Substitutions in a minibinder against a Burkholderiales cysteine rich repeat protein

The target was a cysteine rich repeat protein from Burkholderiales, or possibly one domain of it. Its site was mostly helical and rich in arginine and lysine, with tyrosines and aspartates among them.

Target sequence: MTIGNRARGSLLVPLCMVVTAWMGDAMAGTSECYAIKDADKRAYCLAQVKRDYGYCYRIKDGDNRNQCLAEIKGSRDRCYAIKDQDRRKACLARAISR

The 81-residue, three-helix starting minibinder: SERERLLAELNENERRMLRIIRRVQARLGPGVSPIGEAIEALASGTMPGASPENIRDARTFARLERQLDALAARLKALMQA

Structure prediction before any mutation:
């Protein structure tokens, strides 16, 4: 079978890979989010890729949701709504370093 | 405690906002993404053909969002005291 293994792939691969990589990064990021089984992590992934804090409100866990809002919406004060003290402090530290 | 009261009020407003997102997305269709941009366009009156229900919901969302920001600032003040 000479068709599937020959140089035709090599002639198209450089051009297709460049175009696919450049244009596909935004599309691949969204597709990769939908592969995530955990609904909260998937919503956070979508919020990041699309830069849309509306996805943060789909997160059911309050601490995860407030972390998402602090990061994606830029609302650092939402870190203070995080109940877990260690996570709240980490949220505040990350918000400053940005 | 005051912190617990502020957290409860914050959570209640967030649940209202989630119900609004679900309603607006249901009316606009499952393909509307990003939903945050759609809500902003609805609230500002820049989305053509928008239903009055979606506009009202989007404006309620914006008001609740401002209340959440104020609640978060109050939590900050309590924890810095």
């Amino acid at each position: 079978m000479t068709i599937g293994n020959r140089a035709r792939g090599s002639l198209l691969v450089p051009l297709c890979m460049v175009v696919t990589a450049w244009m596909g990064d935004a599309m691949a990021g969204t597709s990769e989010c939908y592969a995530i089984k955990d609904a909260d992590k998937r919503a956070y992934c979508l919020a990041q890729v699309k830069r849309d804090y509306g996805y943060c409100y789909r997160i059911k866990d309050g601490d995860n949701r407030n972390q998402c809002l602090a990061e994606i919406k830029g609302s650092r004060d939402r870190c203070y709504a995080i109940k877990d003290q260690d996570r709240r402090k980490a949220c505040l530290a990350r918000a400053i370093s940005r | 405690s005051e912190r617990e009261r502020l957290l409860a009020e914050l959570n209640e407003n967030e649940r209202r906002m989630l119900r609004i997102i679900r309603r607006v997305q249901a009316r606009l269709g499952p393909g509307v993404s990003p939903i945050g941009e759609a809500i902003e366009a609805l609230a500002s009156g820049t989305m053509p053909g928008a239903s009055p229900e979606n506009i009202r919901d989007a404006r309620t969302f914006a008001r609740l969002e401002r209340q959440l920001d104020a609640l978060a600032a109050r939590l900050k003040a309590l924890m810095q005291a």

All structures and binding effects described here were computed, and none was measured. Each round was compared with the working design, meaning the best variant up to that point.

Round 1 put valine in place of binder Glu40, in helix 2, after which the predicted affinity was lower. Glu40 had only grazed target Tyr53, which did little to explain the loss, and the variant could not be placed reliably on the target. Valine's low helix propensity may have contributed.

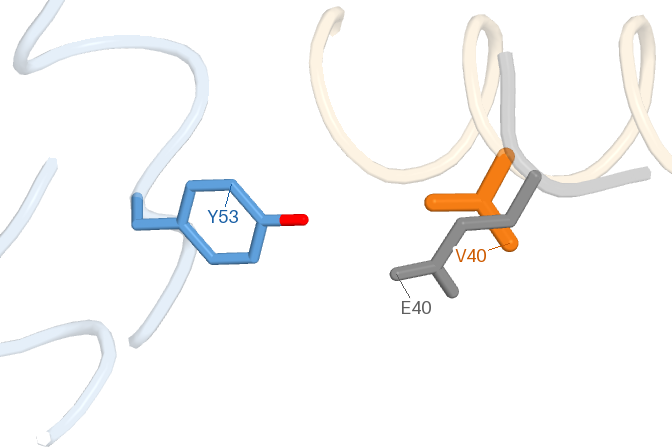
Valine in place of binder Glu40 near target Tyr53, with the old side chain gray, the new one orange and the target blue. Only one of the repeated predictions is pictured each time, with dashes for its possible hydrogen bonds; a bond that most other predictions lack is treated as absent in the text.

Round 2 put valine in place of binder Ile21 (helix 1) and glutamate in place of Asp69 (helix 3). Due to this pair, the modelled interaction was undermined. Val21 still lay against target Tyr57, but Glu69 gave up the salt bridge to target Lys73 and only brushed Ser75. Binder Ala72 also lost contact with target Arg78. The two effects could not be separated.

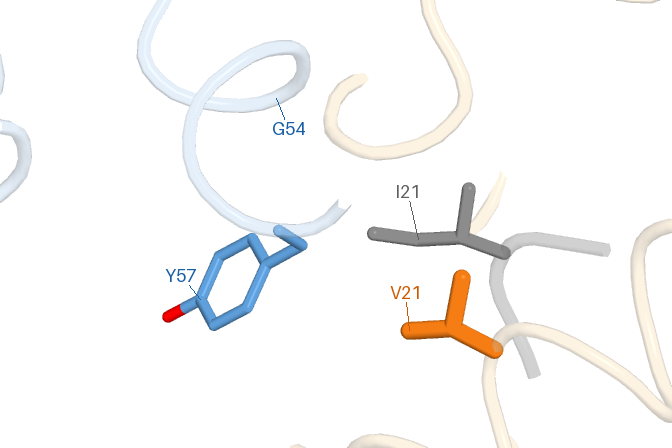
Valine in place of binder Ile21, with target Gly54 and Tyr57.

In round 3, leucine in place of binder Lys76 and valine in place of Met79, both in helix 3, were expected to weaken the complex greatly. Both original residues had rested on target Tyr80, with Lys76 also pairing with target Asp77 and Met79 touching target Arg88. No dependable binding geometry emerged, but leucine could not have kept the salt bridge.

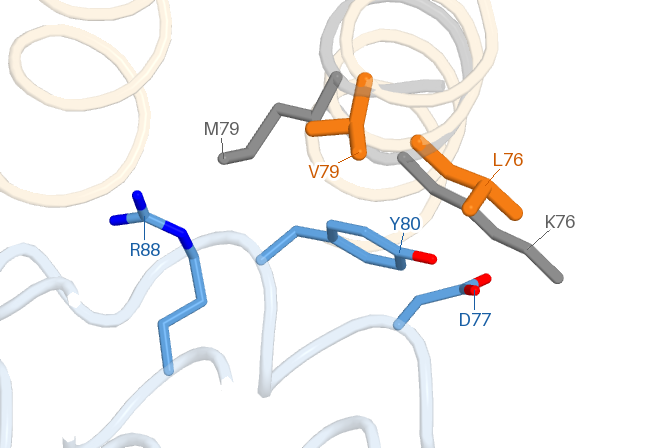
Leucine and valine in place of binder Lys76 and Met79, with target Asp77, Tyr80 and Arg88.

In round 4, tryptophan in place of binder Ala72, in helix 3, was a large step backward in predicted binding. Alanine had fitted against target Asp77 and Arg78, and the much larger indole ring probably had no room there, although the variant's placement was uncertain.

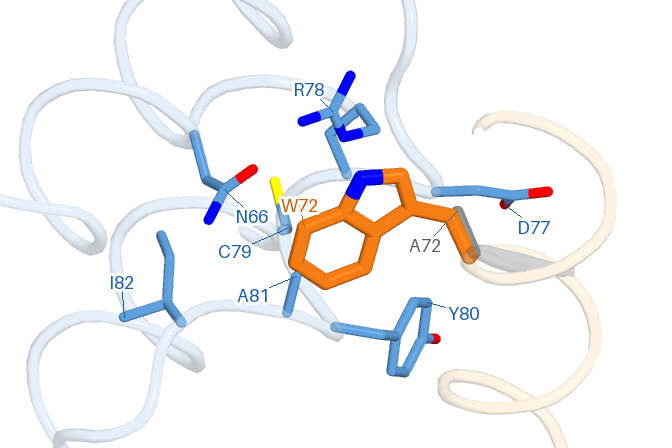
Tryptophan in place of binder Ala72, overlaid on the earlier pose, with target Asn66 and Asp77 through Ile82.

Round 5 put aspartate in place of binder Gln25 (helix 1) and asparagine in place of Lys76. After these substitutions, the computed affinity was far lower. Gln25 had hydrogen-bonded to target Arg58, and Lys76 had paired with target Asp77. The shorter replacements may have missed both partners, but there was no trustworthy model of the complex to show it.

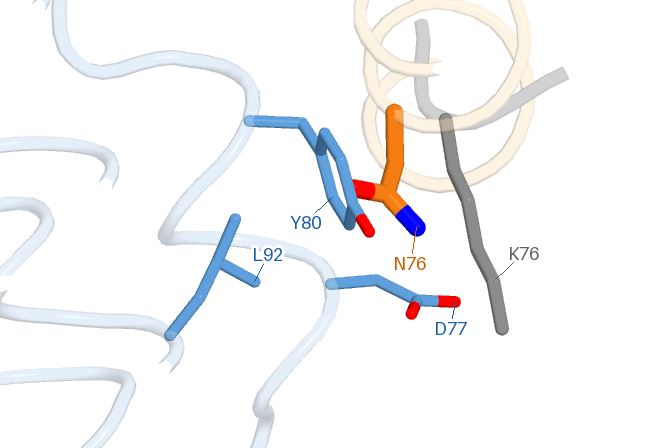
Asparagine in place of binder Lys76, overlaid on the earlier pose, with target Asp77, Tyr80 and Leu92.

Round 6 put isoleucine in place of binder Ala72, and the predicted interaction was greatly reinforced as a result. Isoleucine met the same target residues, Asp77 and Arg78, and presumably filled the space beside them more completely than a methyl group. The gain came even though binder Asp69 lost its salt bridge to target Lys73 and binder Leu75 left target Tyr80. This variant became the working design.

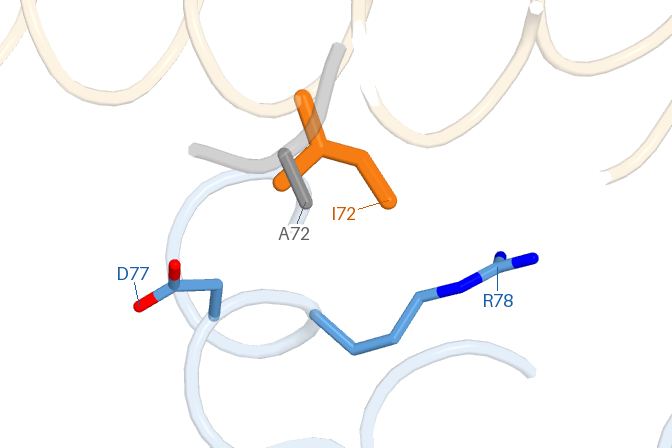
Isoleucine in place of binder Ala72, with target Asp77 and Arg78.

In round 7, tyrosine in place of binder Ile72 was expected to leave the complex much weaker. Isoleucine had nestled against target Asp77 and Arg78, whereas the tyrosine variant had no well-defined position. Together with the tryptophan result, this suggested room for a branched aliphatic side chain but not for a large aromatic one.

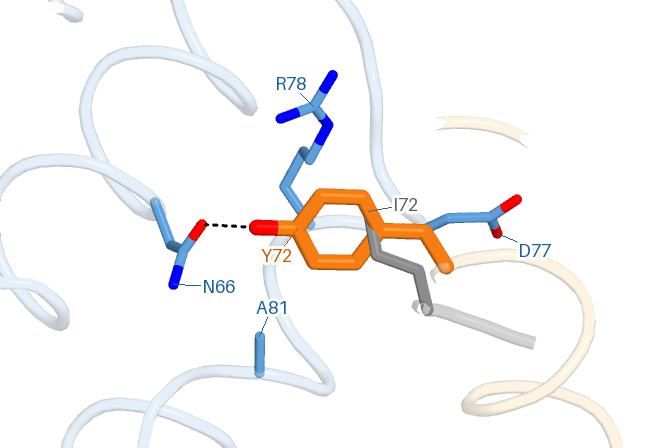
Tyrosine in place of binder Ile72, with target Asn66, Asp77, Arg78 and Ala81.

Round 8 combined leucine in place of binder Glu14 (helix 1) with arginine in place of Lys76. In terms of predicted binding, this fell far behind the working design. Glu14 had formed salt bridges with target Arg65 and Arg78, which leucine could not do, while arginine kept the charge facing target Asp77. Position 14 was thus the likelier cause, but it was not isolated and the bound arrangement was unresolved.

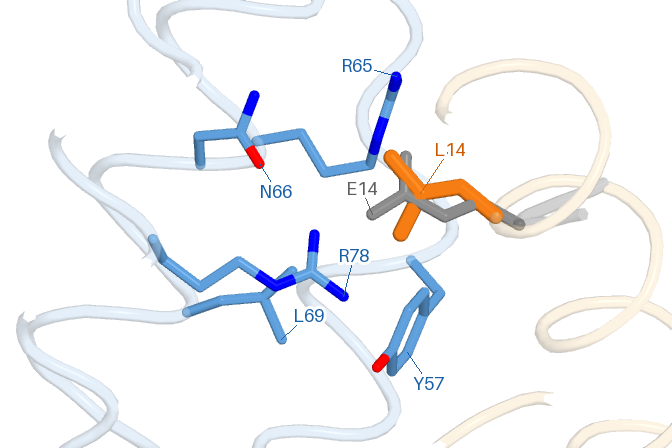
Leucine in place of binder Glu14, overlaid on the earlier pose, with target Tyr57, Arg65 and Arg78.

Round 9 put leucine in place of both binder Met17 (helix 1) and Ile35 (helix 2), after which the modelled affinity was much lower. Met17 had leaned on target Tyr57, while Ile35 had covered target Gly54 and made a backbone hydrogen bond to Asp52. The variant could not be positioned with confidence. Both substitutions preserved hydrophobicity, so shape probably mattered at one or both sites.

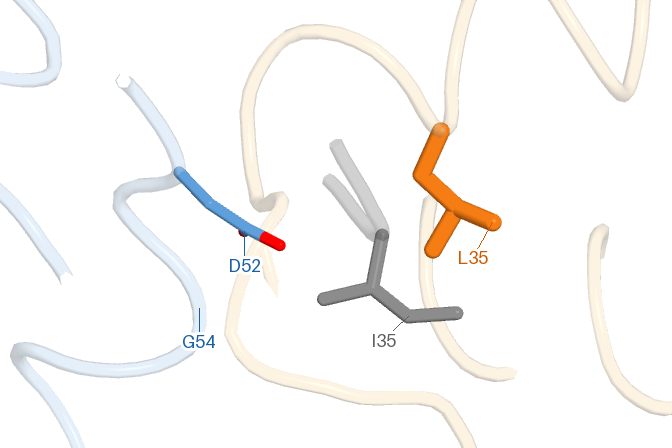
Leucine in place of binder Ile35, overlaid on the earlier pose, with target Asp52 and Gly54.

Round 10 put lysine in place of binder Leu75, in helix 3. Due to this substitution, the computed interaction was severely undermined. Leucine had sat against target Ala81. Lysine instead lay on target Tyr80 and hydrogen-bonded to its backbone, but came close to Arg88, a likely source of repulsion. The binder shifted, and its Leu7 lost contact with target Ala81 and Lys83.

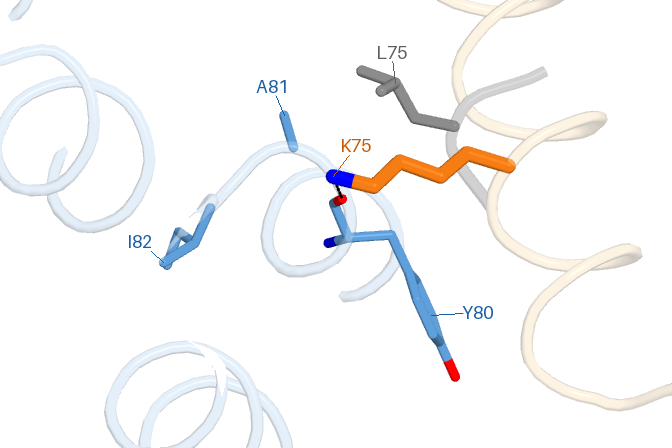
Lysine in place of binder Leu75, with target Tyr80, Ala81 and Ile82.

In round 11, methionine in place of binder Lys76 was expected to weaken the complex sharply. Lysine had lain along target Asp77 and Tyr80, forming a salt bridge with the aspartate. Methionine offered similar length without charge, so the result pointed to the importance of that bridge, though no reliable pose was obtained.

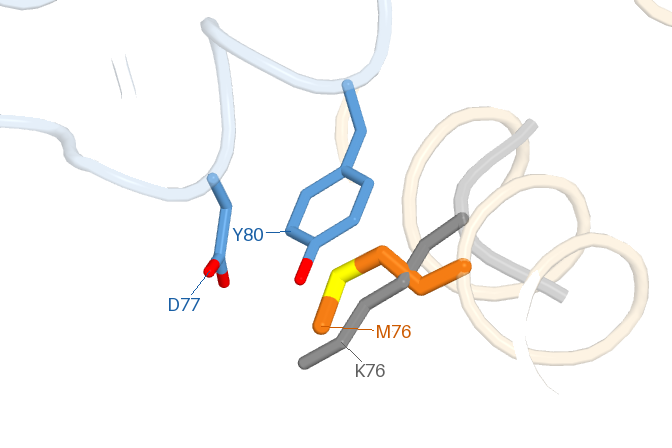
Methionine in place of binder Lys76, with target Asp77 and Tyr80.

In round 12, aspartate in place of binder Glu14 was an improvement in predicted binding. Aspartate kept the packing against target Tyr57 and Arg65 and the salt bridges to Arg65 and Arg78, while binder Leu68 gained contact with target Arg78. The shorter acid may have held the same partners with less flexibility to lose. Asp14 joined Ile72 in the working design.

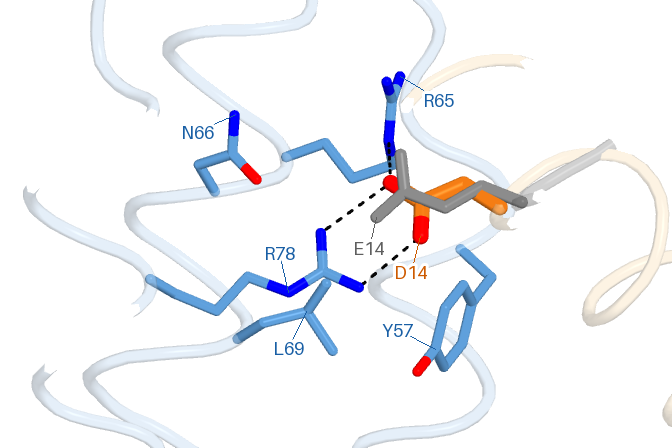
Aspartate in place of binder Glu14, with target Tyr57, Arg65 and Arg78.

Round 13 put tyrosine in place of binder Asp14 and histidine in place of Pro34, in the loop before helix 2. Afterward, the predicted affinity was far lower. Tyr14 still touched target Tyr57 and Arg65 but made no salt bridges, and His34 kept proline's contact with target Asp52. The binder moved, taking its Leu18 and Ile21 off target Tyr57. Lost charge was a plausible cause, though histidine may have contributed.

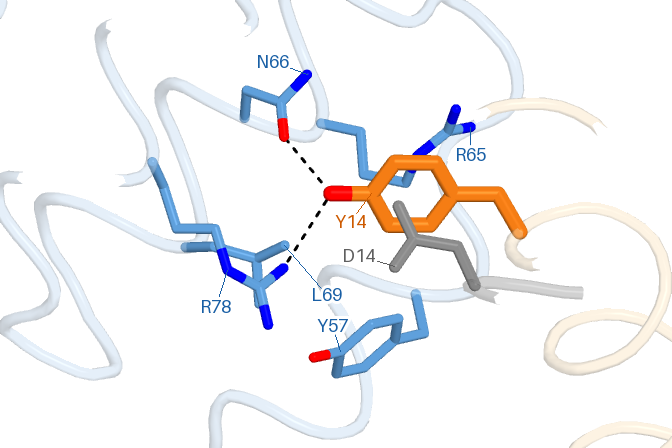
Tyrosine in place of binder Asp14, with target Tyr57, Arg65 and Arg78.

Round 14 put asparagine in place of binder Pro34, which undermined the modelled interaction. Asparagine stayed against target Asp52 and added a hydrogen bond to the backbone of Arg51. Contacts elsewhere were both gained and lost, with binder Asn11 losing its hydrogen bond to target Arg65 and binder Asp14 leaving target Tyr57. Those losses may have outweighed the additions.

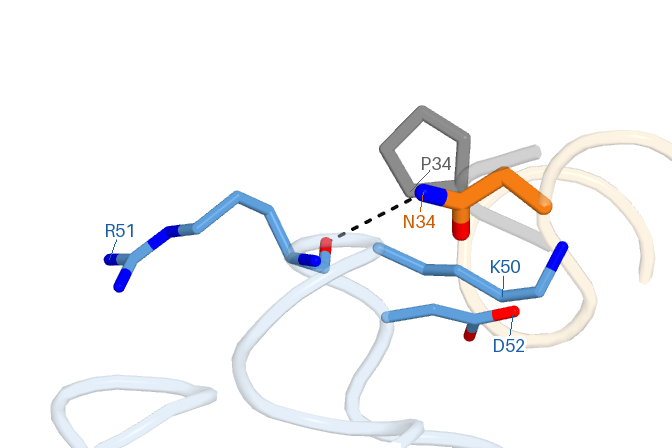
Asparagine in place of binder Pro34, with target Lys50, Arg51 and Asp52.

In round 15, asparagine in place of binder Asp14 was expected to weaken the complex greatly. The amide still touched target Arg65, but lost the Tyr57 contact and the salt bridges to Arg65 and Arg78. Because the two side chains are nearly the same size, this strongly suggested that negative charge was what mattered.

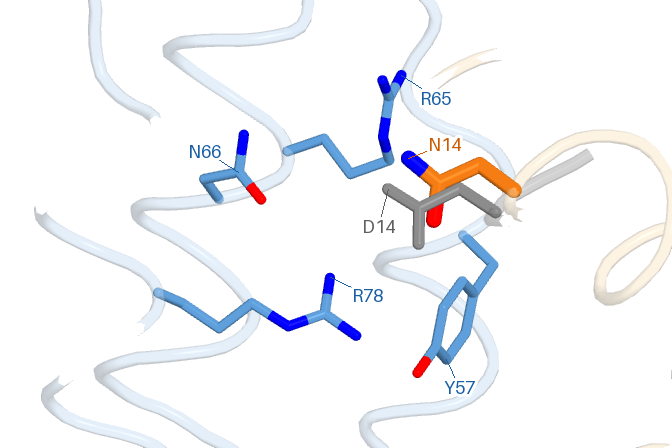
Asparagine in place of binder Asp14, with target Tyr57, Arg65, Asn66 and Arg78.

Round 16 put asparagine in place of binder Leu68 and aspartate in place of Met79, both in helix 3. In terms of computed binding, the pair improved on the working design. Asn68 kept little of leucine's contact with target Arg78, whereas Asp79 remained against target Tyr80 and added a salt bridge to Arg88. Binder Gly36 gained backbone hydrogen bonds to target Asp52 and Tyr53, and binder Glu40 settled against that tyrosine. The salt bridge may have helped, but neither substitution was tested alone. Both were carried forward.

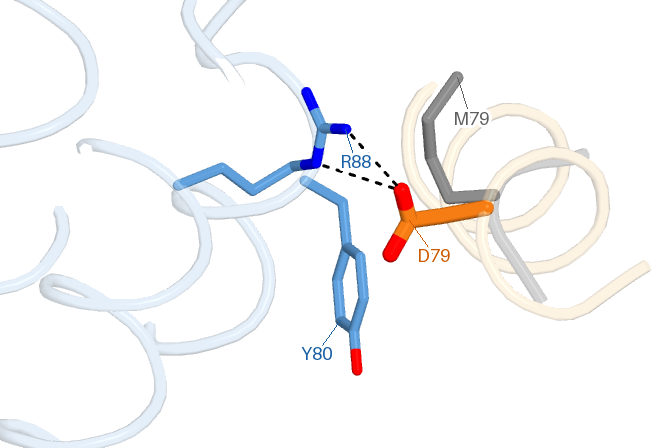
Aspartate in place of binder Met79, with target Tyr80 and Arg88.

Round 17 again put asparagine in place of binder Pro34, after which the predicted affinity was about the same. Asparagine once more touched target Asp52 and bonded to the Arg51 backbone, while binder Ser33 lost its hydrogen bond to target Asp52. The contrast with round 14 suggested that the effect depended on the rest of the binder. Proline was retained.

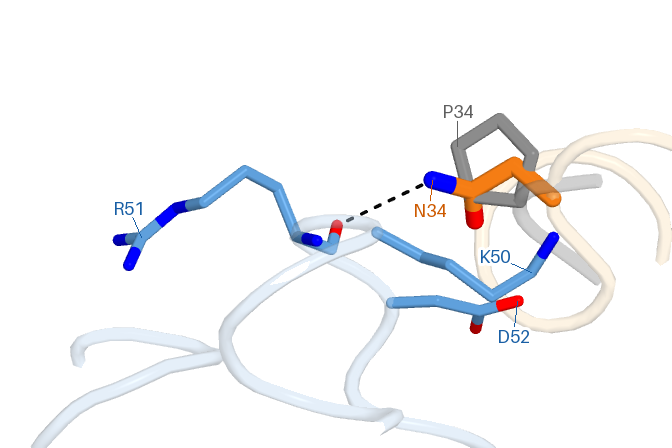
Asparagine in place of binder Pro34, beside target Lys50, Arg51 and Asp52.

Round 18 put isoleucine in place of binder Met17, leaving the modelled interaction essentially undisturbed. Either side chain rested on target Tyr57, and binder Phe61 traded that tyrosine for target Tyr53. This position appeared to tolerate a second hydrophobic shape, and the working design kept methionine.

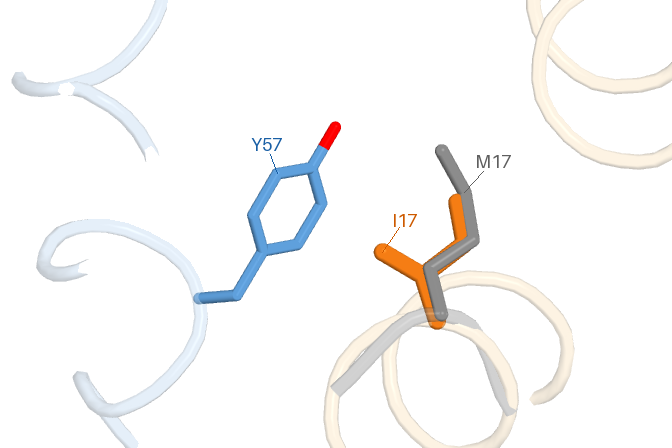
Isoleucine in place of binder Met17, with target Tyr57.

The best design overall came from round 16 and carried Asp14, Asn68, Ile72 and Asp79. It was predicted to bind far better than the start, and its interface was modelled with confidence.

Its sequence: SERERLLAELNENDRRMLRIIRRVQARLGPGVSPIGEAIEALASGTMPGASPENIRDARTFARLERQNDALIARLKALDQA

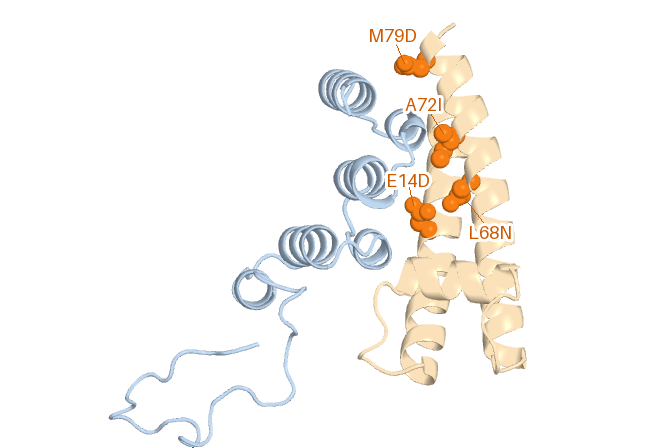
The whole final complex, with the target pale blue, the binder pale orange and side chains that differ from the start as orange spheres.

The predictions favored a binder whose charges complemented the target's. That meant an acid at position 14, preferably aspartate, for target Arg65 and Arg78, and lysine at 76 for target Asp77. Aspartate at 79, facing target Arg88, was favored in combination with asparagine at 68. For packing, they favored isoleucine at 72 against target Asp77 and Arg78, and leucine at 75 against target Ala81. The best design also covered target Tyr57 with hydrophobic residues at 17, 18 and 21, and held target Asp52 through the backbone at 35 and 36. The changes to avoid, according to the predictions, were removing the charge at binder position 14 or 76, a large aromatic ring at 72, lysine at 75 and, less severely, valine at 40.